Researcher: The target is acyl-CoA thioester hydrolase from Geodermatophilus: MLGLLEDARLAMAAPGAGIILARLEIDYLRQVHYRVSEHLTVSSTITRLGRSSIGMRQDLTQDGELALRADMVLVAFDYAADATSPLTEQQRAHWSQWLVG

The starting antibody Fv, numbered sequentially along each chain, is: VH: QVQLQQSGPELEKPGASVKISCKASGYTSTRDDFNWVKQSHGKSLEWIGLIVLGSGSTSYNQKFRGKATLTVDKSSSTAYMDLLSLTSEDSAVYFCARTNFLNLEEDYWGSGTPVTVSS VL: DIELTQSPAIMSASPGEKVTMTCSASSSVLLLHWYQQKSGTSPKRWIYDASELVSGVPGRFSGSGSGNSYSLTISSVEAEDDATYYCQQVLGFLQTFGSGTKVEIK

The two are predicted to dock like this:
Amino acid sequence: MLGLLEDARLAMAAPGAGIILARLEIDYLRQVHYRVSEHLTVSSTITRLGRSSIGMRQDLTQDGELALRADMVLVAFDYAADATSPLTEQQRAHWSQWLVG
Amino acid sequence: QVQLQQSGPELEKPGASVKISCKASGYTSTRDDFNWVKQSHGKSLEWIGLIVLGSGSTSYNQKFRGKATLTVDKSSSTAYMDLLSLTSEDSAVYFCARTNFLNLEEDYWGSGTPVTVSS
Amino acid sequence: DIELTQSPAIMSASPGEKVTMTCSASSSVLLLHWYQQKSGTSPKRWIYDASELVSGVPGRFSGSGSGNSYSLTISSVEAEDDATYYCQQVLGFLQTFGSGTKVEIK
């Protein structure tokens, strides 16, 4: 389950960006069942963009019903400088595609 | 309107324990953190720890481990802090603050609970 | 454990002056916030993630910095800015407040 969420985040990431998972909270809301004809869906939304921080919610659904909800904070990070880095205008525009509310 | 109502002032003897409360009214989320912060008279803020409303998970400043114990009653949205083995150094105002890590812009603070430890 | 040292501890300013205060961390931090606390009241989050103003905070306030060095600037102070300002770092579930800078407006 967590691997699917990570795969979805990687698909959203810009190349070369350093990101730290600073906090993660997970609710297991219902049991997920294997079904050959049906798929698990991961939906990812950005709840807030700060200077370097990204608030994100990922929901895993099966058959249109919410099974798992993960809430997290990601922080843009420059490993060479050993410091947080501001989201560039390009990165901000990129993440804003998923921004809600 | 969202408000945090803290319990009233406490006067205690050295060696006693005290339990103070912080009740949230209005909208709450299972992701809400209830933080506790100490401020001695004329001094800076010290973060004591937090408890997550939904999960009951806690995190403590190492300085306060063994001094403070945090609990929450999810059904009433009330956070509690027990202070153990009180000394005069525990005399302070204790604030509770509600934050949510998904919404870094906002926080809510109670008005504080004065605790005085007499000799 | 990350320690946050703020400078100066106390400063005075006249209305219209520019003031700058600093927050130095013992090691790099991930999230840094600023709080304003007026005498006799509870603190309020003022700036989040180093530079983002909380809604309703006047535009004369700004924050900057990264790594282990951060600052808060008031471009032209007003009487209502008389308060103590605290930085705060958040590293996952752990948090630290800085030592505070008291700003006195004359």
């Amino acid at each position: 389950m967590l691997g699917l969420l990570e795969d979805a985040r990687l698909a959203m990431a810009a190349p070369g960006a350093g990101i730290i998972l600073a906090r993660l909270e997970i609710d297991y809301l219902r049991q997920v069942h294997y079904r050959v004809s049906e798929h698990l869906t991961v939906s990812s939304t950005i709840t807030r963009l700060g200077r370097s921080s990204i608030g994100m919610r990922q929901d895993l659904t099966q058959d249109g019903e919410l099974a798992l909800r993960a809430d997290m904070v990601l922080v843009a990070f420059d490993y060479a400088a050993d410091a947080t880095s501001p989201l560039t205008e390009q990165q901000r525009a990129h993440w804003s595609q998923w921004l809600v509310g | 309107q969202v408000q945090l109502q803290q319990s009233g002032p406490e006067l205690e003897k050295p060696g006693a324990s005290v339990k103070i409360s912080c009740k949230a009214s209005g909208y709450t989320s299972t992701r809400d953190d209830f933080n506790w912060v100490k401020q001695s008279h004329g001094k800076s803020l010290e973060w004591i720890g937090l408890i997550v409303l939904g999960s009951g998970s806690t995190s403590y400043n190492q300085k306060f481990r063994g001094k403070a114990t945090l609990t929450v009653d999810k059904s009433s949205s009330t956070a509690y802090m027990d202070l153990l083995s009180l000394t005069s150094e525990d005399s302070a105002v204790y604030f509770c603050a509600r934050t949510n890590f998904l919404n870094l812009e906002e926080d809510y603070w109670g008005s504080g609970t004065p605790v005085t430890v007499s000799s | 454990d990350i320690e946050l040292t703020q400078s100066p501890a106390i400063m005075s300013a006249s209305p219209g002056e520019k003031v700058t205060m600093t927050c130095s961390a013992s090691s790099s931090v991930l999230l840094l916030h600023w709080y304003q606390q007026k005498s006799g009241t509870s603190p309020k989050r003022w700036i989040y993630d180093a530079s983002e103003l909380v809604s309703g905070v006047p535009g004369r306030f700004s924050g900057s910095g990264s790594g282990n060095s951060y600052s808060l600037t008031i471009s032209s102070v007003e009487a209502e800015d008389d308060a103590t300002y605290y930085c705060q770092q958040v590293l996952g579930f752990l948090q630290t407040f800085g030592s505070g800078t008291k700003v006195e407006i004359k």

Modeller: All structures and binding effects here are computed predictions, not measurements.

Researcher: The first mutant pairs heavy-chain H:L102R with light-chain L:D49G. H:Leu102 rests on target Gly55 and Asp71, while L:Asp49 hydrogen-bonds to target Arg51, Ser52 and Ser53. What happens?

Modeller: It ranks far worse than the start, and no reliable pose emerges. Glycine cannot make those side-chain hydrogen bonds, and arginine may be too bulky; either could be responsible.

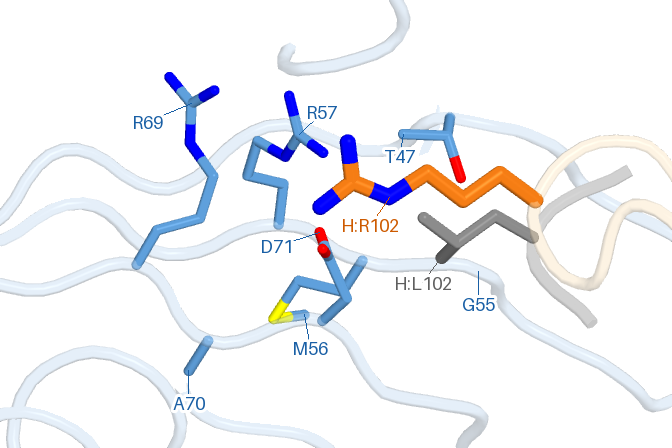
H:L102R is overlaid on the earlier pose near Gly55 and Asp71, with the old side chain gray, the new orange and target residues blue. Here and below, any dashes link polar atoms that lie close in one sampled model; the discussion ignores those that don't recur across predictions.

Researcher: What about H:L102T, at that same leucine, with H:N103D? H:Asn103 hydrogen-bonds to target Arg48.

Modeller: The predicted effect is positive, making this the current lead. H:Thr102 keeps the leucine's contacts and adds target Met72, while H:Asp103 forms a salt bridge with Arg48. Charge pairing plausibly helps, though neither edit is isolated.

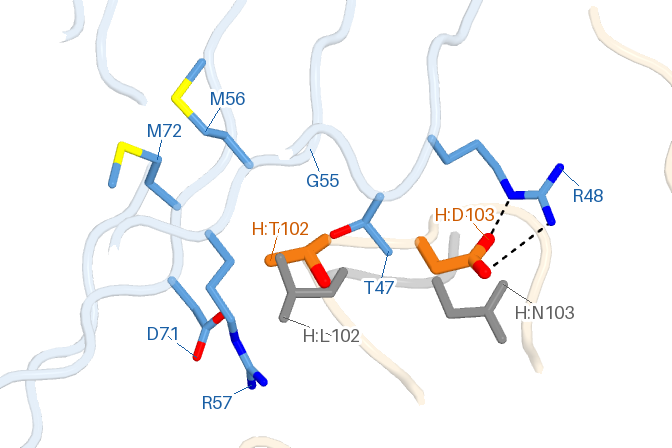
H:L102T and H:N103D are shown with target Arg48, Gly55, Asp71 and Met72.

Researcher: Next come H:S55T and H:E105Q. H:Ser55 has no lasting contact, and H:Glu105 salt-bridges target Arg48.

Modeller: The ranking is about level, so the current lead stays. H:Gln105 still lies against Arg48 without the salt bridge, suggesting that this charge is dispensable.

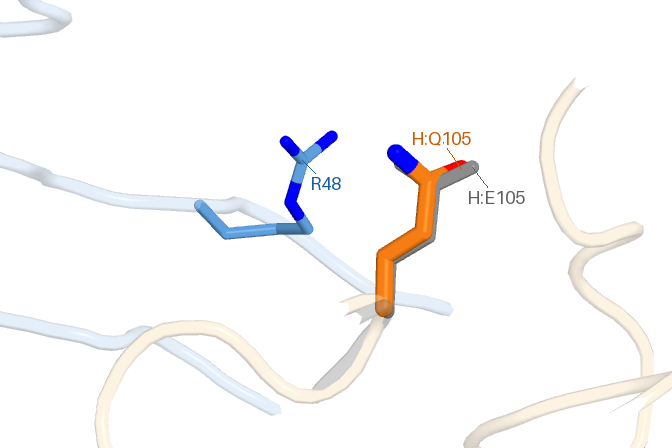
H:E105Q is shown beside target Arg48.

Researcher: And L:Y48F with L:F93R? Framework L:Tyr48 leans on target Arg48, and L:Phe93 in CDR-L3 covers target Arg23 and Glu25.

Modeller: This ranks better and becomes the current lead. L:Phe48 only grazes the target, while L:Arg93 salt-bridges Glu25. That attraction may outweigh repulsion from nearby Arg23, although both edits could contribute.

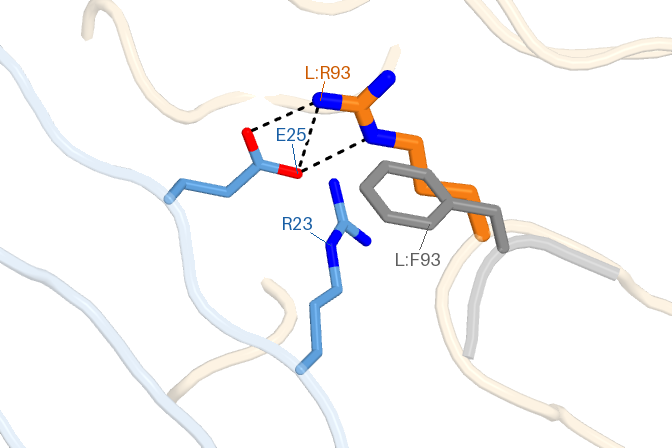
L:F93R is shown with target Arg23 and Glu25.

Researcher: How do H:T30P and H:R31L fare in CDR-H1? H:Thr30 brushes target Asp27. H:Arg31 salt-bridges target Asp27 and Asp71 and hydrogen-bonds to the backbone of Glu25 and Arg69.

Modeller: The predicted effect is neutral, and neither is kept. H:Pro30 remains peripheral, while H:Leu31 lies across target Glu25 to Asp27 and Arg69 to Asp71. Broader packing may compensate for the lost polar bonds.

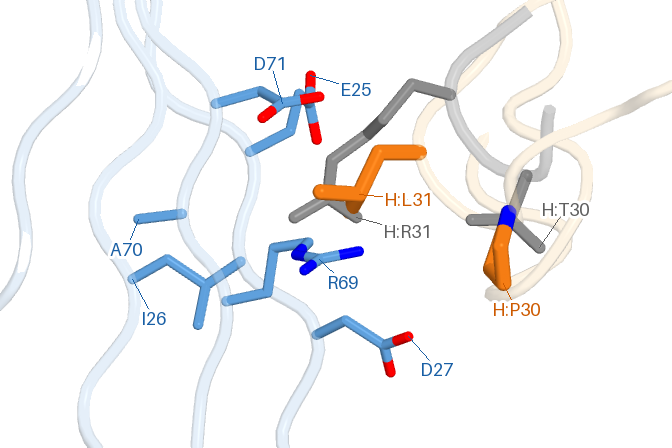
H:T30P and H:R31L appear with target Glu25, Asp27, Arg69 and Asp71.

Researcher: Consider H:F101D with L:L30D. H:Phe101 in CDR-H3 sits against target Arg23, Glu25, Asp71, Met72 and Val73; L:Leu30 meets target Phe77 and Thr84.

Modeller: It ranks far worse than the current lead, with no trustworthy pose. Both edits put a charge where a hydrophobic side chain was packed, probably making it costly to shed water.

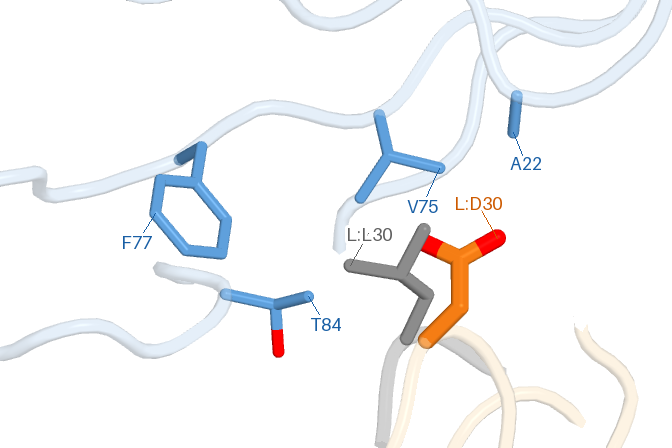
L:L30D is overlaid on the earlier pose near target Val75, Phe77 and Thr84.

Researcher: What of H:D33F and L:D49S? H:Asp33 salt-bridges target Arg23, and L:Asp49 holds target Arg51 to Ser53.

Modeller: The predicted effect is strongly negative, and the binder cannot be placed confidently. Phenylalanine forfeits the charge pair, and serine probably cannot reproduce the aspartate's hydrogen-bond network. Their shares are unclear.

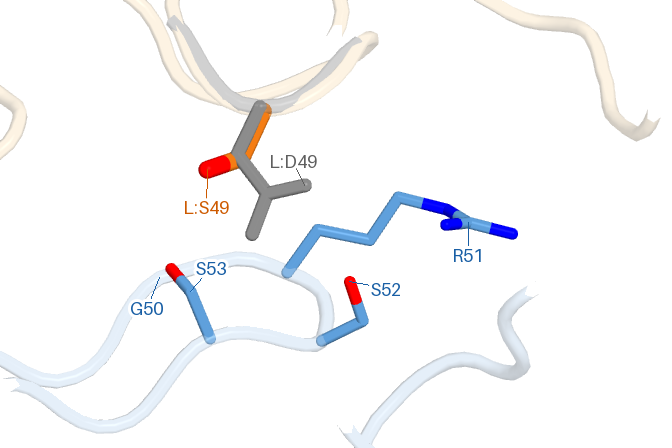
L:D49S is overlaid on the earlier pose beside target Gly50 to Ser53.

Researcher: Suppose H:T102L restores the leucine, alongside L:L91G. H:Thr102 touches target Gly55 and Asp71, while L:Leu91 has no stable partner.

Modeller: It ranks about the same, leaving the current lead in place. H:Leu102 contacts target Thr47 and Asp71, its backbone hydrogen-bonding to Thr47. Either residue seems acceptable here, hinting that H:Asp103 drove the earlier gain.

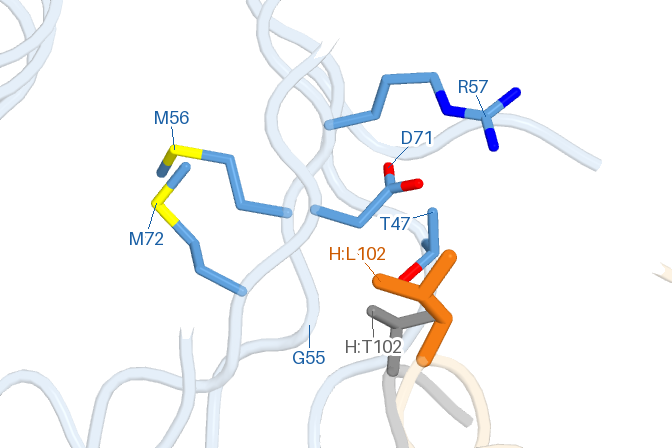
H:T102L is shown with target Thr47, Gly55 and Asp71.

Researcher: And H:T102L with L:S51D instead? Besides that threonine, this replaces a CDR-L2 serine that skims target Arg51.

Modeller: That ranks worse. L:Asp51 gains a salt bridge to Arg51 and H:Leu102 touches Asp71, but packing is lost elsewhere at target Arg48, Gly50 and Thr84. Since leucine was just tolerated, L:S51D or the combination is suspect, though the contacts give no clear explanation.

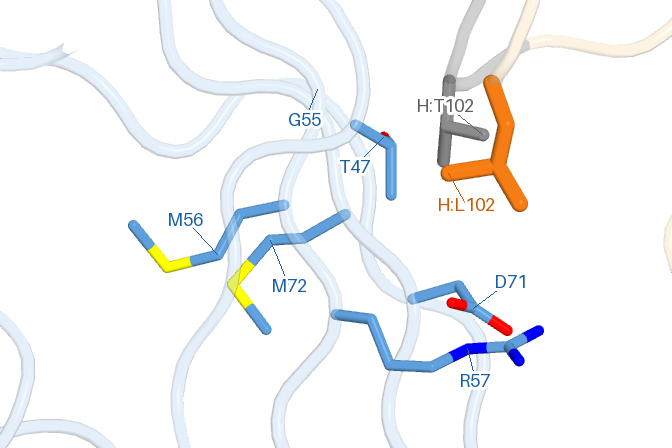
H:T102L appears among target Gly55, Asp71 and Met72.

Researcher: Next are H:F101V and L:D49K, changing the ring that spans target Arg23 and Val73 and the aspartate bonded to target Arg51 through Ser53.

Modeller: This mutant ranks far worse and yields no dependable pose. Valine probably fills too little of the ring's space, while lysine would bring positive charge beside Arg51 and cannot accept hydrogen bonds.

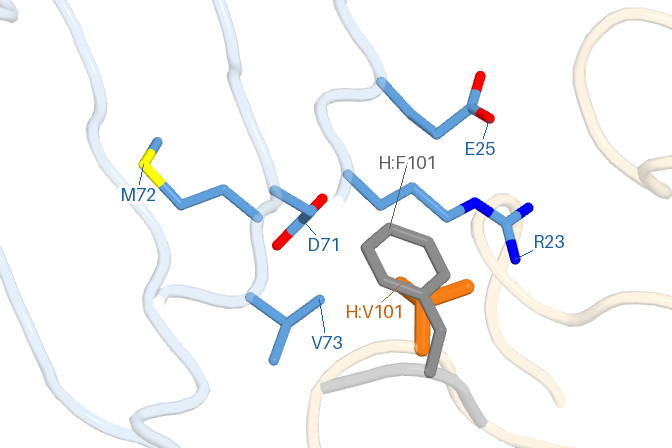
H:F101V is overlaid on the earlier pose near target Arg23, Glu25 and Val73.

Researcher: What about H:F101D with L:F48Y? H:Phe101 covers that same patch, and L:Phe48 lightly touches target Arg48 and Gly50.

Modeller: The predicted effect is strongly negative. H:Asp101 salt-bridges target Arg23 but sits near acidic Glu25 and loses Asp71 through Val73, while H:Asp33 loses its own bridge to Arg23. L:Tyr48 simply resumes packing against Arg48, so losing the heavy-chain ring is the likelier cause.

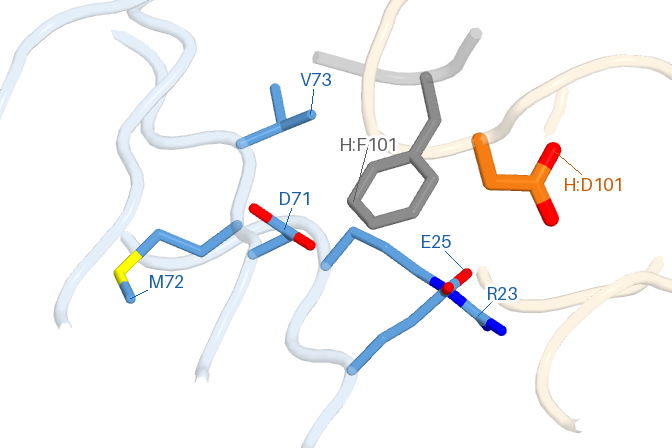
H:F101D is shown with target Arg23, Glu25 and Asp71 to Val73.

Researcher: How about H:E105R and L:G92R? H:Glu105 pairs with target Arg48, and L:Gly92 just reaches target Ala22 and Arg23.

Modeller: The ranking hardly moves, so neither is kept. H:Arg105 faces a like charge in Arg48, but L:Arg92 bonds backbone to backbone with Ala22, and H:Leu104 settles against target Arg48, Ser53 and Val73. These changes may cancel.

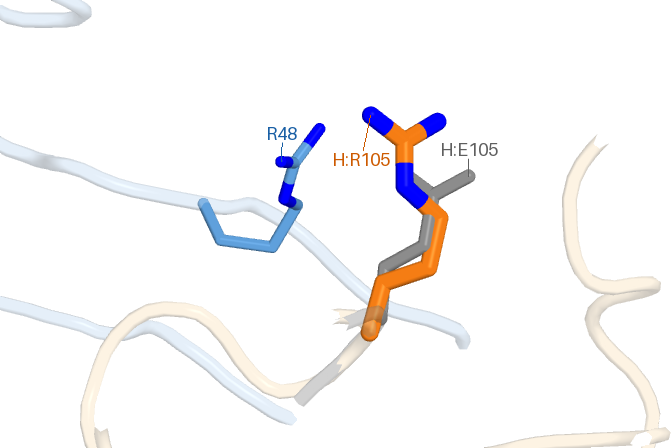
H:E105R is shown beside target Arg48.

Researcher: Then L:S28K with L:E52Y? L:Ser28 hydrogen-bonds to the backbone of target Asp82, and L:Glu52 rests on target Gly50 and Arg51.

Modeller: The predicted effect is neutral, and the current lead stands. Those contacts persist, while L:Lys28 adds a salt bridge to Asp82 and L:Tyr52 a hydrogen bond to target Arg92. Why these bring no benefit is unclear; water may compete for them.

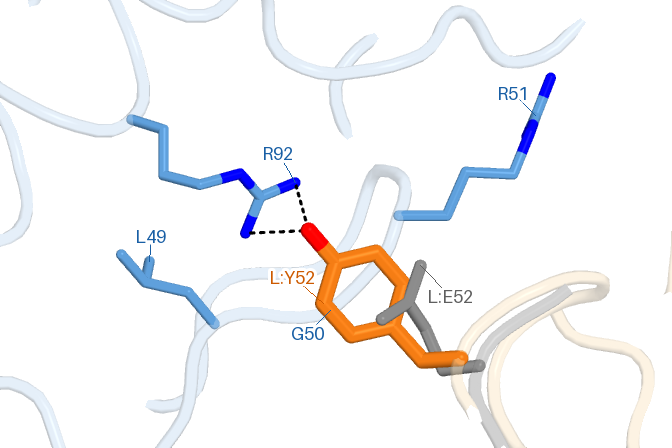
L:E52Y appears with target Gly50, Arg51 and Arg92.

Researcher: What do H:V52I and H:L104M do? H:Val52 in CDR-H2 grazes target Arg23, and H:Leu104 in CDR-H3 scarcely reaches target Arg48 and Ser53.

Modeller: The mutant ranks better and becomes the current lead. H:Ile52 now packs against target Glu25, and H:Met104 against Ser53 and Val73. Longer hydrophobic side chains probably fill gaps over the target's strands, though the credit cannot be divided.

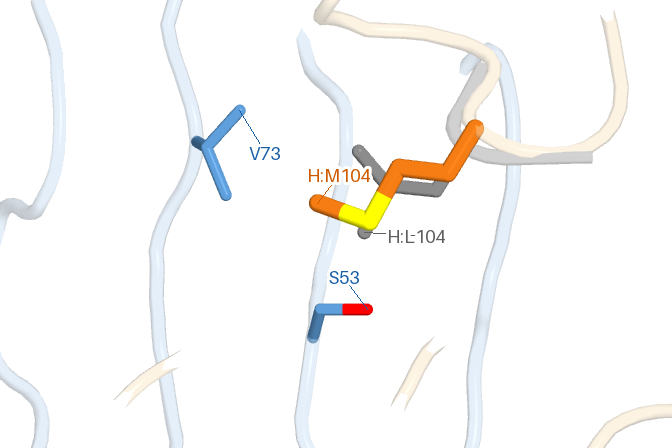
H:L104M is shown with target Ser53 and Val73.

Researcher: And L:F48Y with L:G92N? L:Phe48 now rests on target Arg48, while L:Gly92 brushes target Ala22 and Arg23.

Modeller: It ranks level with the current lead and is not adopted. Contacts are essentially unchanged. The hydroxyl seems unimportant, which points to L:F93R as the useful edit in its earlier pair.

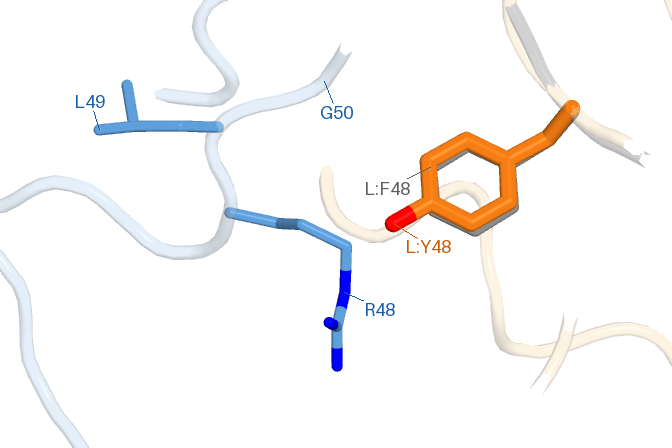
L:F48Y is shown with target Arg48, Leu49 and Gly50.

Researcher: Which design is best overall?

Modeller: The one carrying H:V52I, H:L102T, H:N103D, H:L104M, L:Y48F and L:F93R. It ranks far better than the start, with moderate confidence in its predicted interface: VH: QVQLQQSGPELEKPGASVKISCKASGYTSTRDDFNWVKQSHGKSLEWIGLIILGSGSTSYNQKFRGKATLTVDKSSSTAYMDLLSLTSEDSAVYFCARTNFTDMEEDYWGSGTPVTVSS VL: DIELTQSPAIMSASPGEKVTMTCSASSSVLLLHWYQQKSGTSPKRWIFDASELVSGVPGRFSGSGSGNSYSLTISSVEAEDDATYYCQQVLGRLQTFGSGTKVEIK

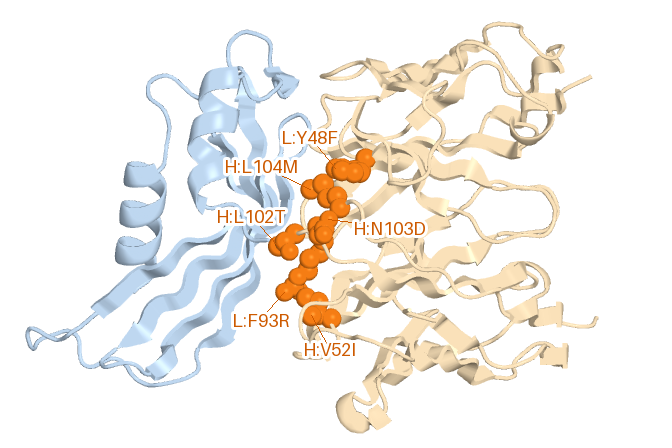
The final complex shows the target in pale blue, the binder in pale orange and the changed side chains as orange spheres.

Researcher: What does this target want from a binder?

Modeller: The predictions favor an aromatic ring at H:101 over the target's strands, supported by longer hydrophobic side chains at H:52 and H:104. They favor aspartate at L:49 for target Arg51 to Ser53, and complementary charges: H:Asp103 for target Arg48, L:Arg93 for target Glu25, and probably H:Asp33 for target Arg23. H:31 and H:105 appear more tolerant, and an extra salt bridge does not guarantee a gain.

Because the edits came in pairs, individual roles remain inferences. Still, the predictions argue against shrinking or charging H:Phe101, replacing L:Asp49 and, less certainly, putting charge at H:102 or L:30.